An arginine stands on a strand of the target, a YraN family protein from Oligoflexus, with a tryptophan and a methionine just before it and a leucine and a proline just after. The binder, a 122-residue nanobody, is modelled against this strand and its surroundings. All structures and binding outcomes here come from computation, not from measurement.

Target sequence: MRSLVITLAPRYKRARRGEALVAQWLSQRGFHIISQNFRRKALELDLVAVKGRELLIIEVKTRGRDMDDWQQLIPPRKLSALWRGSARFLWEYPEYSEHTVHLGLALVSEGTRPSIAWMRLPAEESWT

Starting nanobody: QVQLQESGGGLVQAGGSLRLSCAASGSISNINSMGWYRQAPGKEREFVATIFTPGFTNYADSVKGRFTISRDNAKNTVYLQMNSLKPEDTAVYYCAVEILSEIDPLDSNQYWGQGTQVTVSS

Predicted structure:
Amino acid sequence: MRSLVITLAPRYKRARRGEALVAQWLSQRGFHIISQNFRRKALELDLVAVKGRELLIIEVKTRGRDMDDWQQLIPPRKLSALWRGSARFLWEYPEYSEHTVHLGLALVSEGTRPSIAWMRLPAEESWT
Amino acid sequence: QVQLQESGGGLVQAGGSLRLSCAASGSISNINSMGWYRQAPGKEREFVATIFTPGFTNYADSVKGRFTISRDNAKNTVYLQMNSLKPEDTAVYYCAVEILSEIDPLDSNQYWGQGTQVTVSS
């Protein structure tokens, strides 16, 4: 599987590098990347990974020089869209229908020593 | 390990207010959420409120509109502002902190404070 080989339009070039770093980070922790850039009409999932019976859906944000606080990176409508995207993914890939679904946010700080800050996002009905 | 220091409990008349604080220290590099649970005598511990690091909040139905959770990220401190207190809010309030594993992004540990008593007189 070629998780890092997709060539995309220029507007995605920086985001694709961040996603590649996150994919590598997850692979080093025993996850298998099963989807990148899952897109259906208005639904988009950056990364989908699996480990055992756990399915992890990851939103990847690349931190720019001017962004020092990640508390406002995911508006409520985006979190809802991620949960809807997960439902569409499971509909298309029912082999994962019995997996436990988790959403995560990976904030990538690029540079000579890139780093990833990781957070789990709340369950569909637990946020305000 | 992780140390949680709670404060702010006490005795208050119905309709009054209290503000609970909980400061986390120790091995706290990956806090995912901080929150509050409570346990009244003879009852099971119940959820009150949680704030996630990205800023999302969640409240038990019984406290919505009366309680407000907030967090000072620089101090790793969570607050619970409790307004319009009722006798049924009487309980020991426990701070809870969820810390993500450095090894497995799906793994976490939940840590608990010692509890602080809140007593609301009628």

Residues are numbered sequentially along each chain, not by an antibody scheme. CDR1, CDR2 and CDR3 are the nanobody's binding loops. Each mutant is made from the best design so far and compared with it, and a replacement is carried forward only where stated.

## Mutant 1: E102->L

The binder's E102, in CDR3, only grazes target R29. What happens when E102->L trades its charge for a nonpolar side chain?

Prediction: The mutant scores about level with the starting design. L102 is just as marginal a neighbor of R29, which suggests that the charge contributes little.

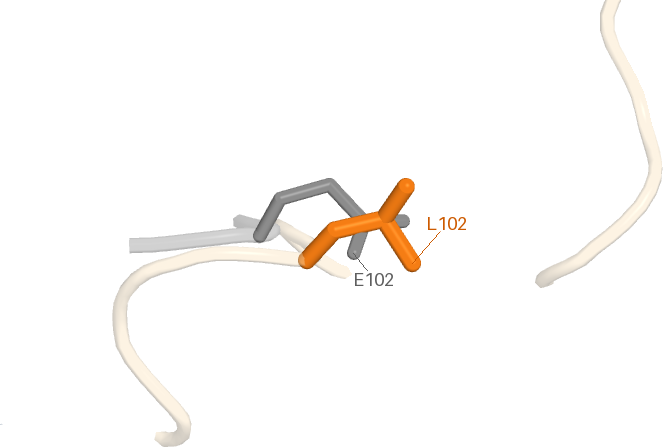
E102->L is shown with the old side chain in gray and the new in orange; target residues, blue in close-ups, are too distant to appear here. Here and below, any dashes link polar atoms that lie close in one sampled model; the description keeps to bonds found in a majority of the models.

## Mutant 2: Q110->E

Q110, in the binder's CDR3, has no lasting contact with the target. Does the negative charge of Q110->E matter?

Prediction: Predicted affinity hardly moves. E110 also finds no stable partner, probably because it lies outside the interface.

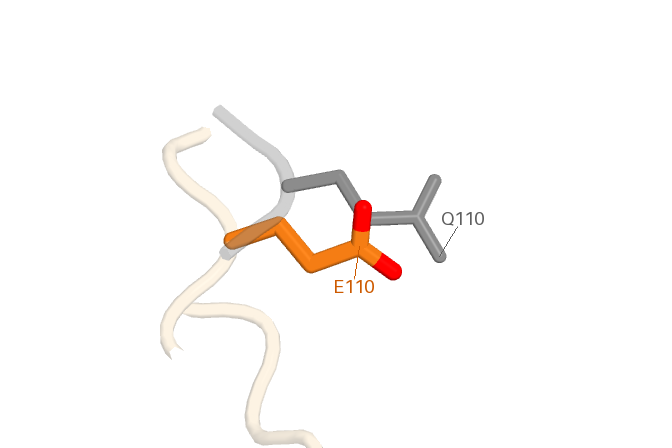
Q110->E is shown with no target residue near enough to draw.

## Mutant 3: I31->F

In CDR1, the binder's I31 brushes target M119. What does the larger aromatic side chain of I31->F do?

Prediction: The predicted effect is neutral. F31 still only skims M119, so the added bulk apparently goes unused.

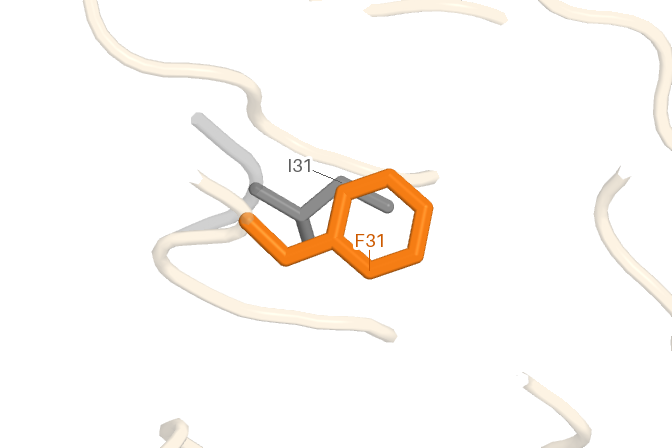
I31->F appears without any target residue in range.

## Mutant 4: E98->G

The binder's E98, in CDR3, forms a salt bridge with target R120. How does the design respond when E98->G removes the side chain?

Prediction: The result is a large predicted loss. The mutant cannot be placed reliably on the target, so its contacts are unknown. The salt bridge is probably an anchor, though glycine may also loosen the start of the loop.

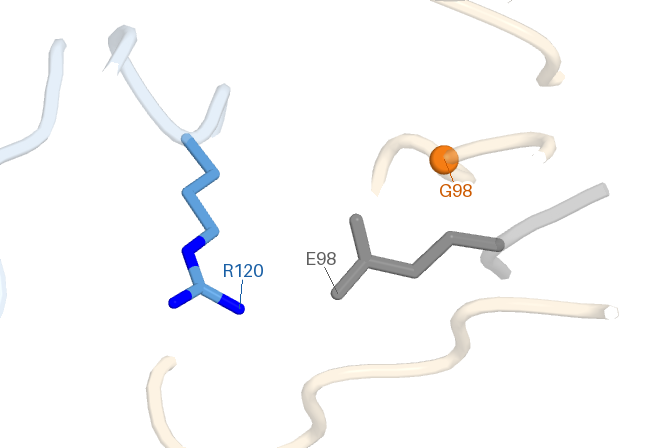
E98->G is shown beside target R120.

## Mutant 5: N32->S

N32, in the binder's CDR1, rests against target R120 and hydrogen-bonds to its backbone. What follows from N32->S, which is still polar but shorter?

Prediction: Predicted affinity falls, and no dependable bound arrangement emerges. Serine can form hydrogen bonds, but it may be too short to reach the strand as asparagine does.

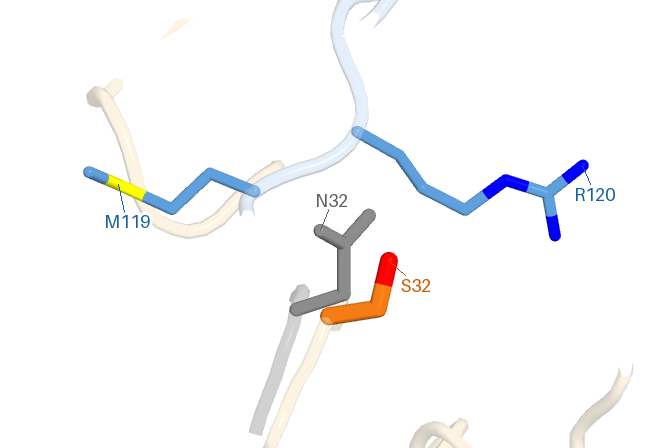
N32->S is shown with target M119 and R120.

## Mutant 6: F56->Y

The binder's F56, in CDR2, nestles among target I74, P76, L79, P122 and W127. What comes of adding a hydroxyl with F56->Y?

Prediction: There is no clear predicted gain or loss. Y56 hydrogen-bonds to the backbone of I74 and keeps the packing, except against W127. The new bond may simply offset that contact and the cost of taking a hydroxyl out of water.

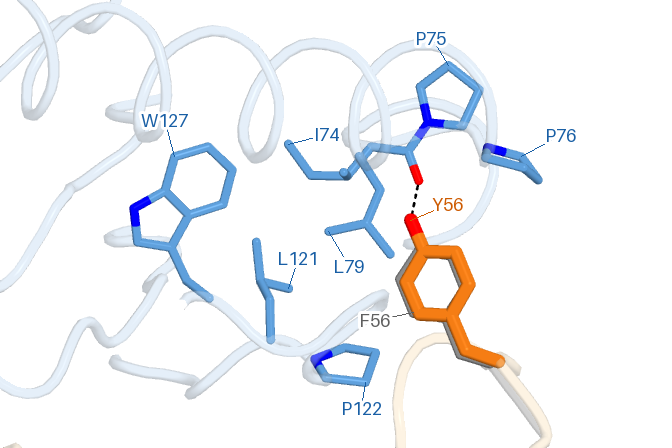
F56->Y is shown among target I74, P76, L79, P122, W127 and their neighbors.

## Mutant 7: N58->H

N58, in the binder's CDR2, lies against target S126 and hydrogen-bonds to its backbone. How does the polar ring of N58->H compare?

Prediction: The two designs score about the same. H58 lacks the hydrogen bond and scarcely meets S126, which suggests that this bond is worth little.

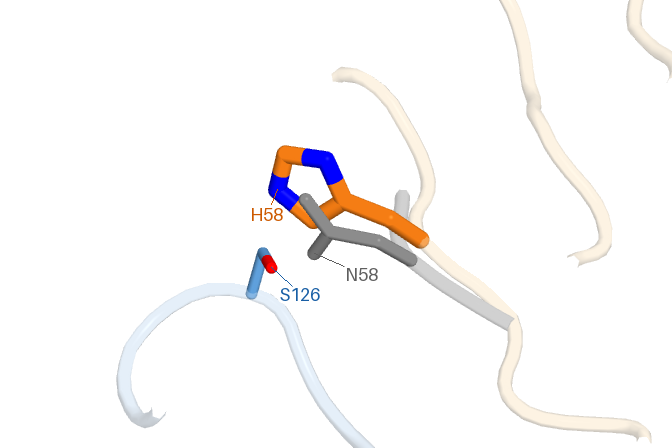
N58->H is shown next to target S126.

## Mutant 8: N58->R

N58->R replaces the same binder asparagine, with its bond to target S126, by a long, positively charged side chain. What is the effect?

Prediction: The predicted effect is positive, and this mutant becomes the best design so far. R58 lies along target P122 and W127 and hydrogen-bonds to the backbone of A123. Arginine's length and flexibility probably let it pack with its stem while its tip reaches a backbone carbonyl.

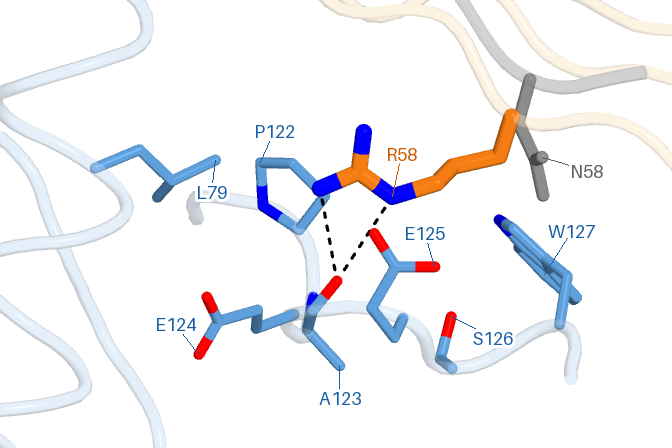
N58->R is shown with target L79 and the stretch from P122 to W127.

## Mutant 9: R58->W

The binder's R58 now contacts target P122, W127 and the backbone of A123. What if R58->W puts a broad aromatic ring there?

Prediction: The mutant scores far below the best design so far. W58 retains only the contact with W127. Elsewhere, binder S108 loses a hydrogen bond to target R120, while the backbone of binder L106 gains one. The rigid ring seems unable to follow arginine's path and may shift the whole binder.

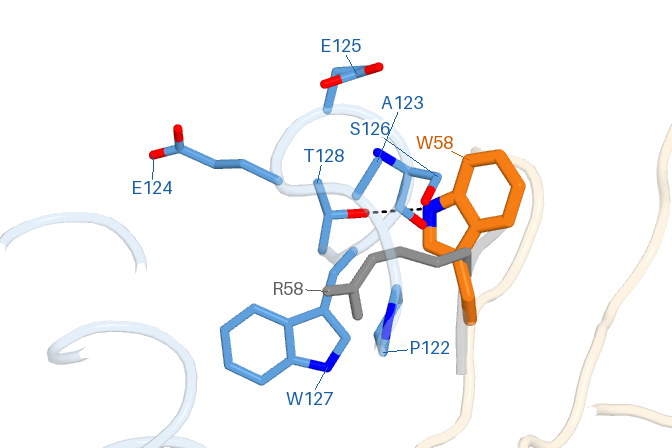
R58->W is shown along the target stretch from P122 to T128.

## Mutant 10: L100->Q

In CDR3, the binder's L100 sits against target W118 and M119. How does the polar replacement L100->Q fare?

Prediction: It brings a predicted loss. Q100 keeps W118 but leaves M119. Binder R58 also parts from target P122, and binder D104 loses its salt bridge with target K51. An amide is probably a poor match for this nonpolar surface.

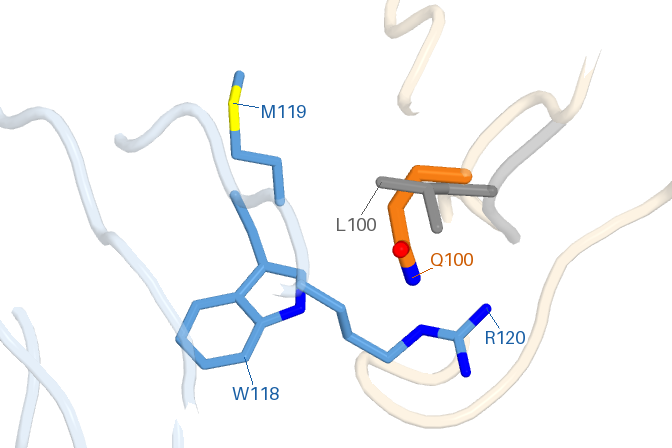
L100->Q is shown with target W118, M119 and R120.

## Mutant 11: I103->R

The binder's I103, in CDR3, makes only glancing contact with target R29. Does I103->R, which puts a positive charge near another, change anything?

Prediction: Predicted affinity holds steady. R103 stays at the fringe of R29, and the charges presumably have room to avoid each other.

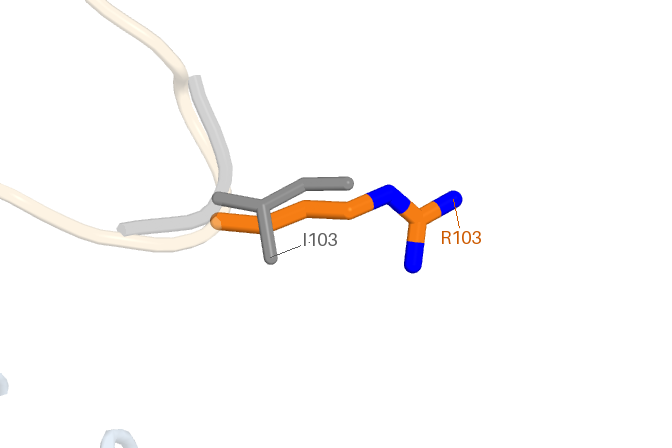
I103->R is drawn with no target residue close by.

## Mutant 12: F56->M

In the best design so far, binder F56 contacts target I74, P75, L79 and P122. What happens when F56->M swaps the ring for a flexible nonpolar chain?

Prediction: The mutant roughly ties with that design. M56 keeps I74, L79 and P122 and exchanges P75 for target L121, while binder S108 loses its hydrogen bond to target R120. Taken with the tyrosine result, this suggests that the patch accepts nonpolar bulk in several shapes.

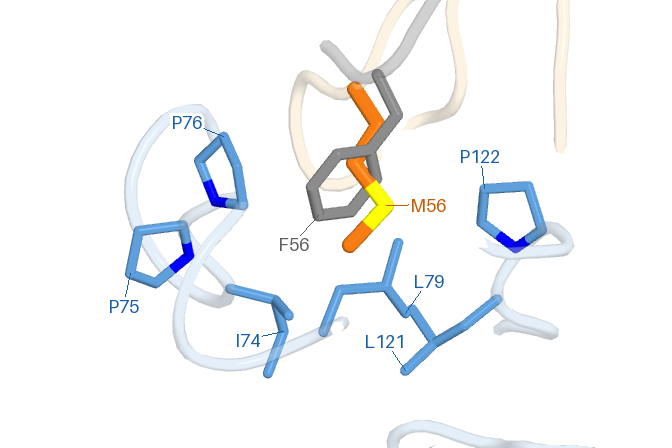
F56->M is shown among target I74, P75, P76, L79, L121 and P122.

## Mutant 13: P54->V

P54, in the binder's CDR2, leans on target M119 and L121. What results when P54->V replaces its ring with a small branched side chain?

Prediction: Predicted affinity rises, and V54 joins R58 in the best design so far. V54 touches the same target residues, so its own contacts do not explain the difference. The backbone of binder L106 gains a hydrogen bond to target R120, hinting that release from proline's constraint lets the binder settle more snugly.

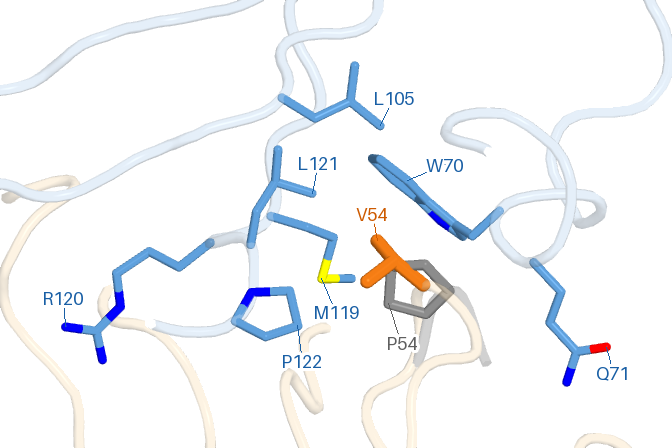
P54->V is shown with target residues including W70, M119, R120 and L121.

## Mutant 14: L100->F

Binder L100 still rests on target W118 and M119. How does L100->F, nonpolar like leucine but larger, compare?

Prediction: Predicted affinity falls sharply. F100 holds W118 but not M119. Binder N32 no longer packs against target R120, and binder L106 loses both its contact with target L56 and its backbone hydrogen bond to R120. The ring may wedge the surfaces apart, so size seems to matter here as well as nonpolar character.

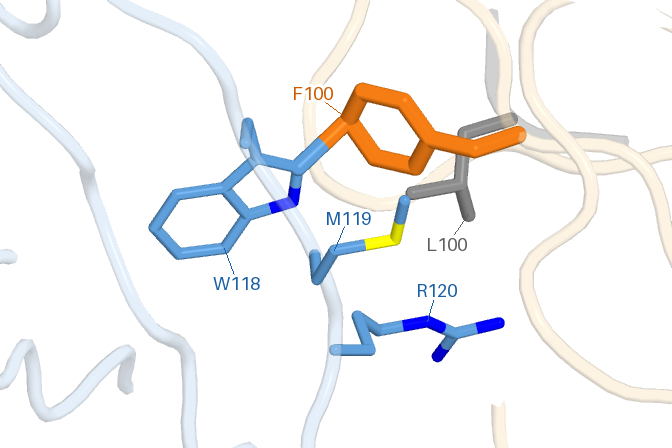
L100->F is shown against target W118, M119 and R120.

## Mutant 15: N30->Q

The binder's N30, in CDR1, just reaches target M119. What does lengthening it through N30->Q do?

Prediction: Expected binding is essentially unchanged. Q30 brushes target W118 as well as M119, but both contacts seem too light to matter.

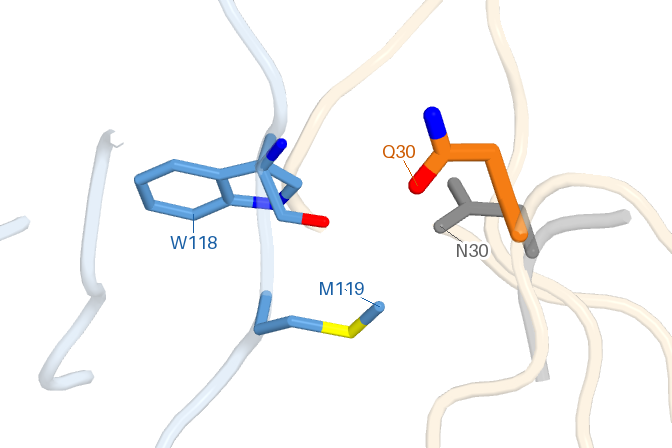
N30->Q is shown near target W118 and M119.

## Mutant 16: P105->V

P105, in the binder's CDR3, is tucked against target W25, R29, F31 and W118. What is the effect of P105->V?

Prediction: The predicted effect is negative. The binder sits differently on the target, with V105 meeting W25, F31, W118 and now L26 in place of R29. Proline often stacks well on aromatic rings, and here it may also hold CDR3 in a shape that fits.

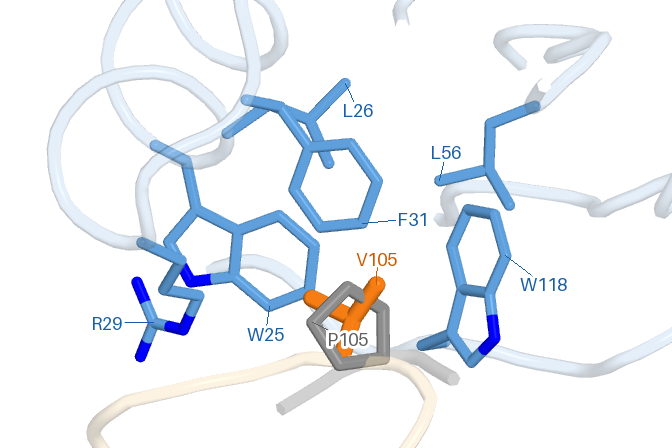
P105->V is shown with target W25, L26, R29, F31, L56 and W118.

## Mutant 17: T53->Y

In CDR2, the binder's T53 lies against target W70 and M119. What happens when T53->Y introduces a large ring?

Prediction: The mutant scores below the best design so far. Y53 has the same partners, so the contacts leave the result unexplained. The space may simply suit a compact side chain.

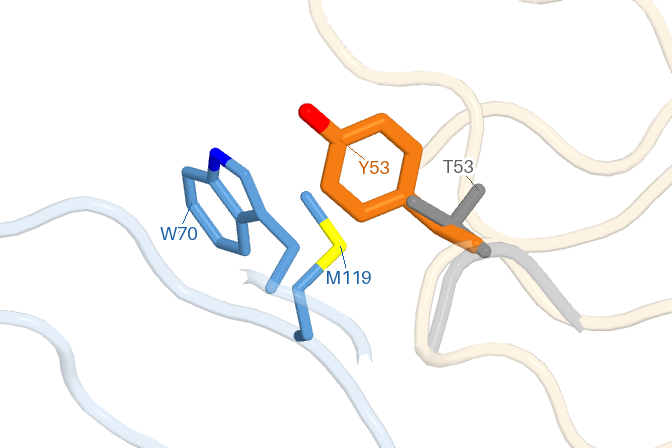
T53->Y is shown beside target W70 and M119.

## What this target wants

The best design overall carries N58->R and P54->V, a large predicted gain over the start. Its interface is modelled with moderate confidence.

Final nanobody: QVQLQESGGGLVQAGGSLRLSCAASGSISNINSMGWYRQAPGKEREFVATIFTVGFTRYADSVKGRFTISRDNAKNTVYLQMNSLKPEDTAVYYCAVEILSEIDPLDSNQYWGQGTQVTVSS

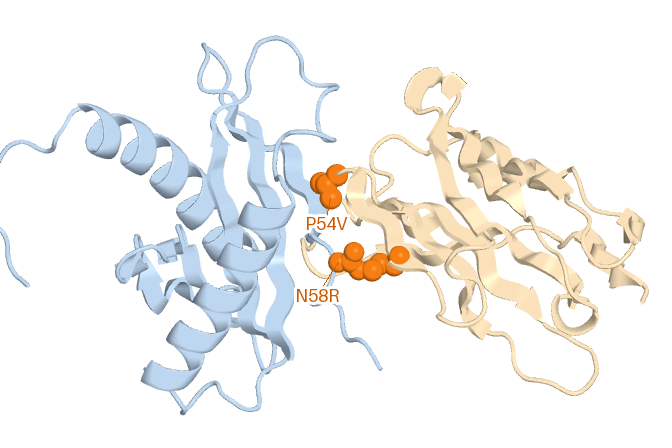
The final complex shows the target in pale blue and the binder in pale orange, with the side chains from P54->V and N58->R as orange spheres.

The predictions favor a binder that meets target R120 with polar groups and covers the nonpolar surface around it. Binder E98 supplies the salt bridge and N32 bonds to the arginine's backbone, while S108 and the backbone of L106 add hydrogen bonds. Binder D104 pairs with target K51, although no replacement tests positions 104, 106 or 108.

For packing, the predictions favor leucine at binder position 100, against target W118 and M119, and proline at 105, among the target's aromatic rings. In CDR2 they favor a compact threonine at 53, valine over proline at 54, and a sizeable, mostly nonpolar side chain at 56, where phenylalanine, tyrosine and methionine do about equally well. Arginine is the preferred residue of those tried at 58, though its partners are uncertain: in the final model it lies against target E125, and binder framework residue K64 contacts target W127.

The replacements at peripheral binder positions 30, 31, 102, 103 and 110 make little predicted difference. What the predictions disfavor is trimming the polar side chains at 32 and 98, making 100 polar, giving up the proline at 105 for valine, and placing large aromatic rings at 53, 58 or 100.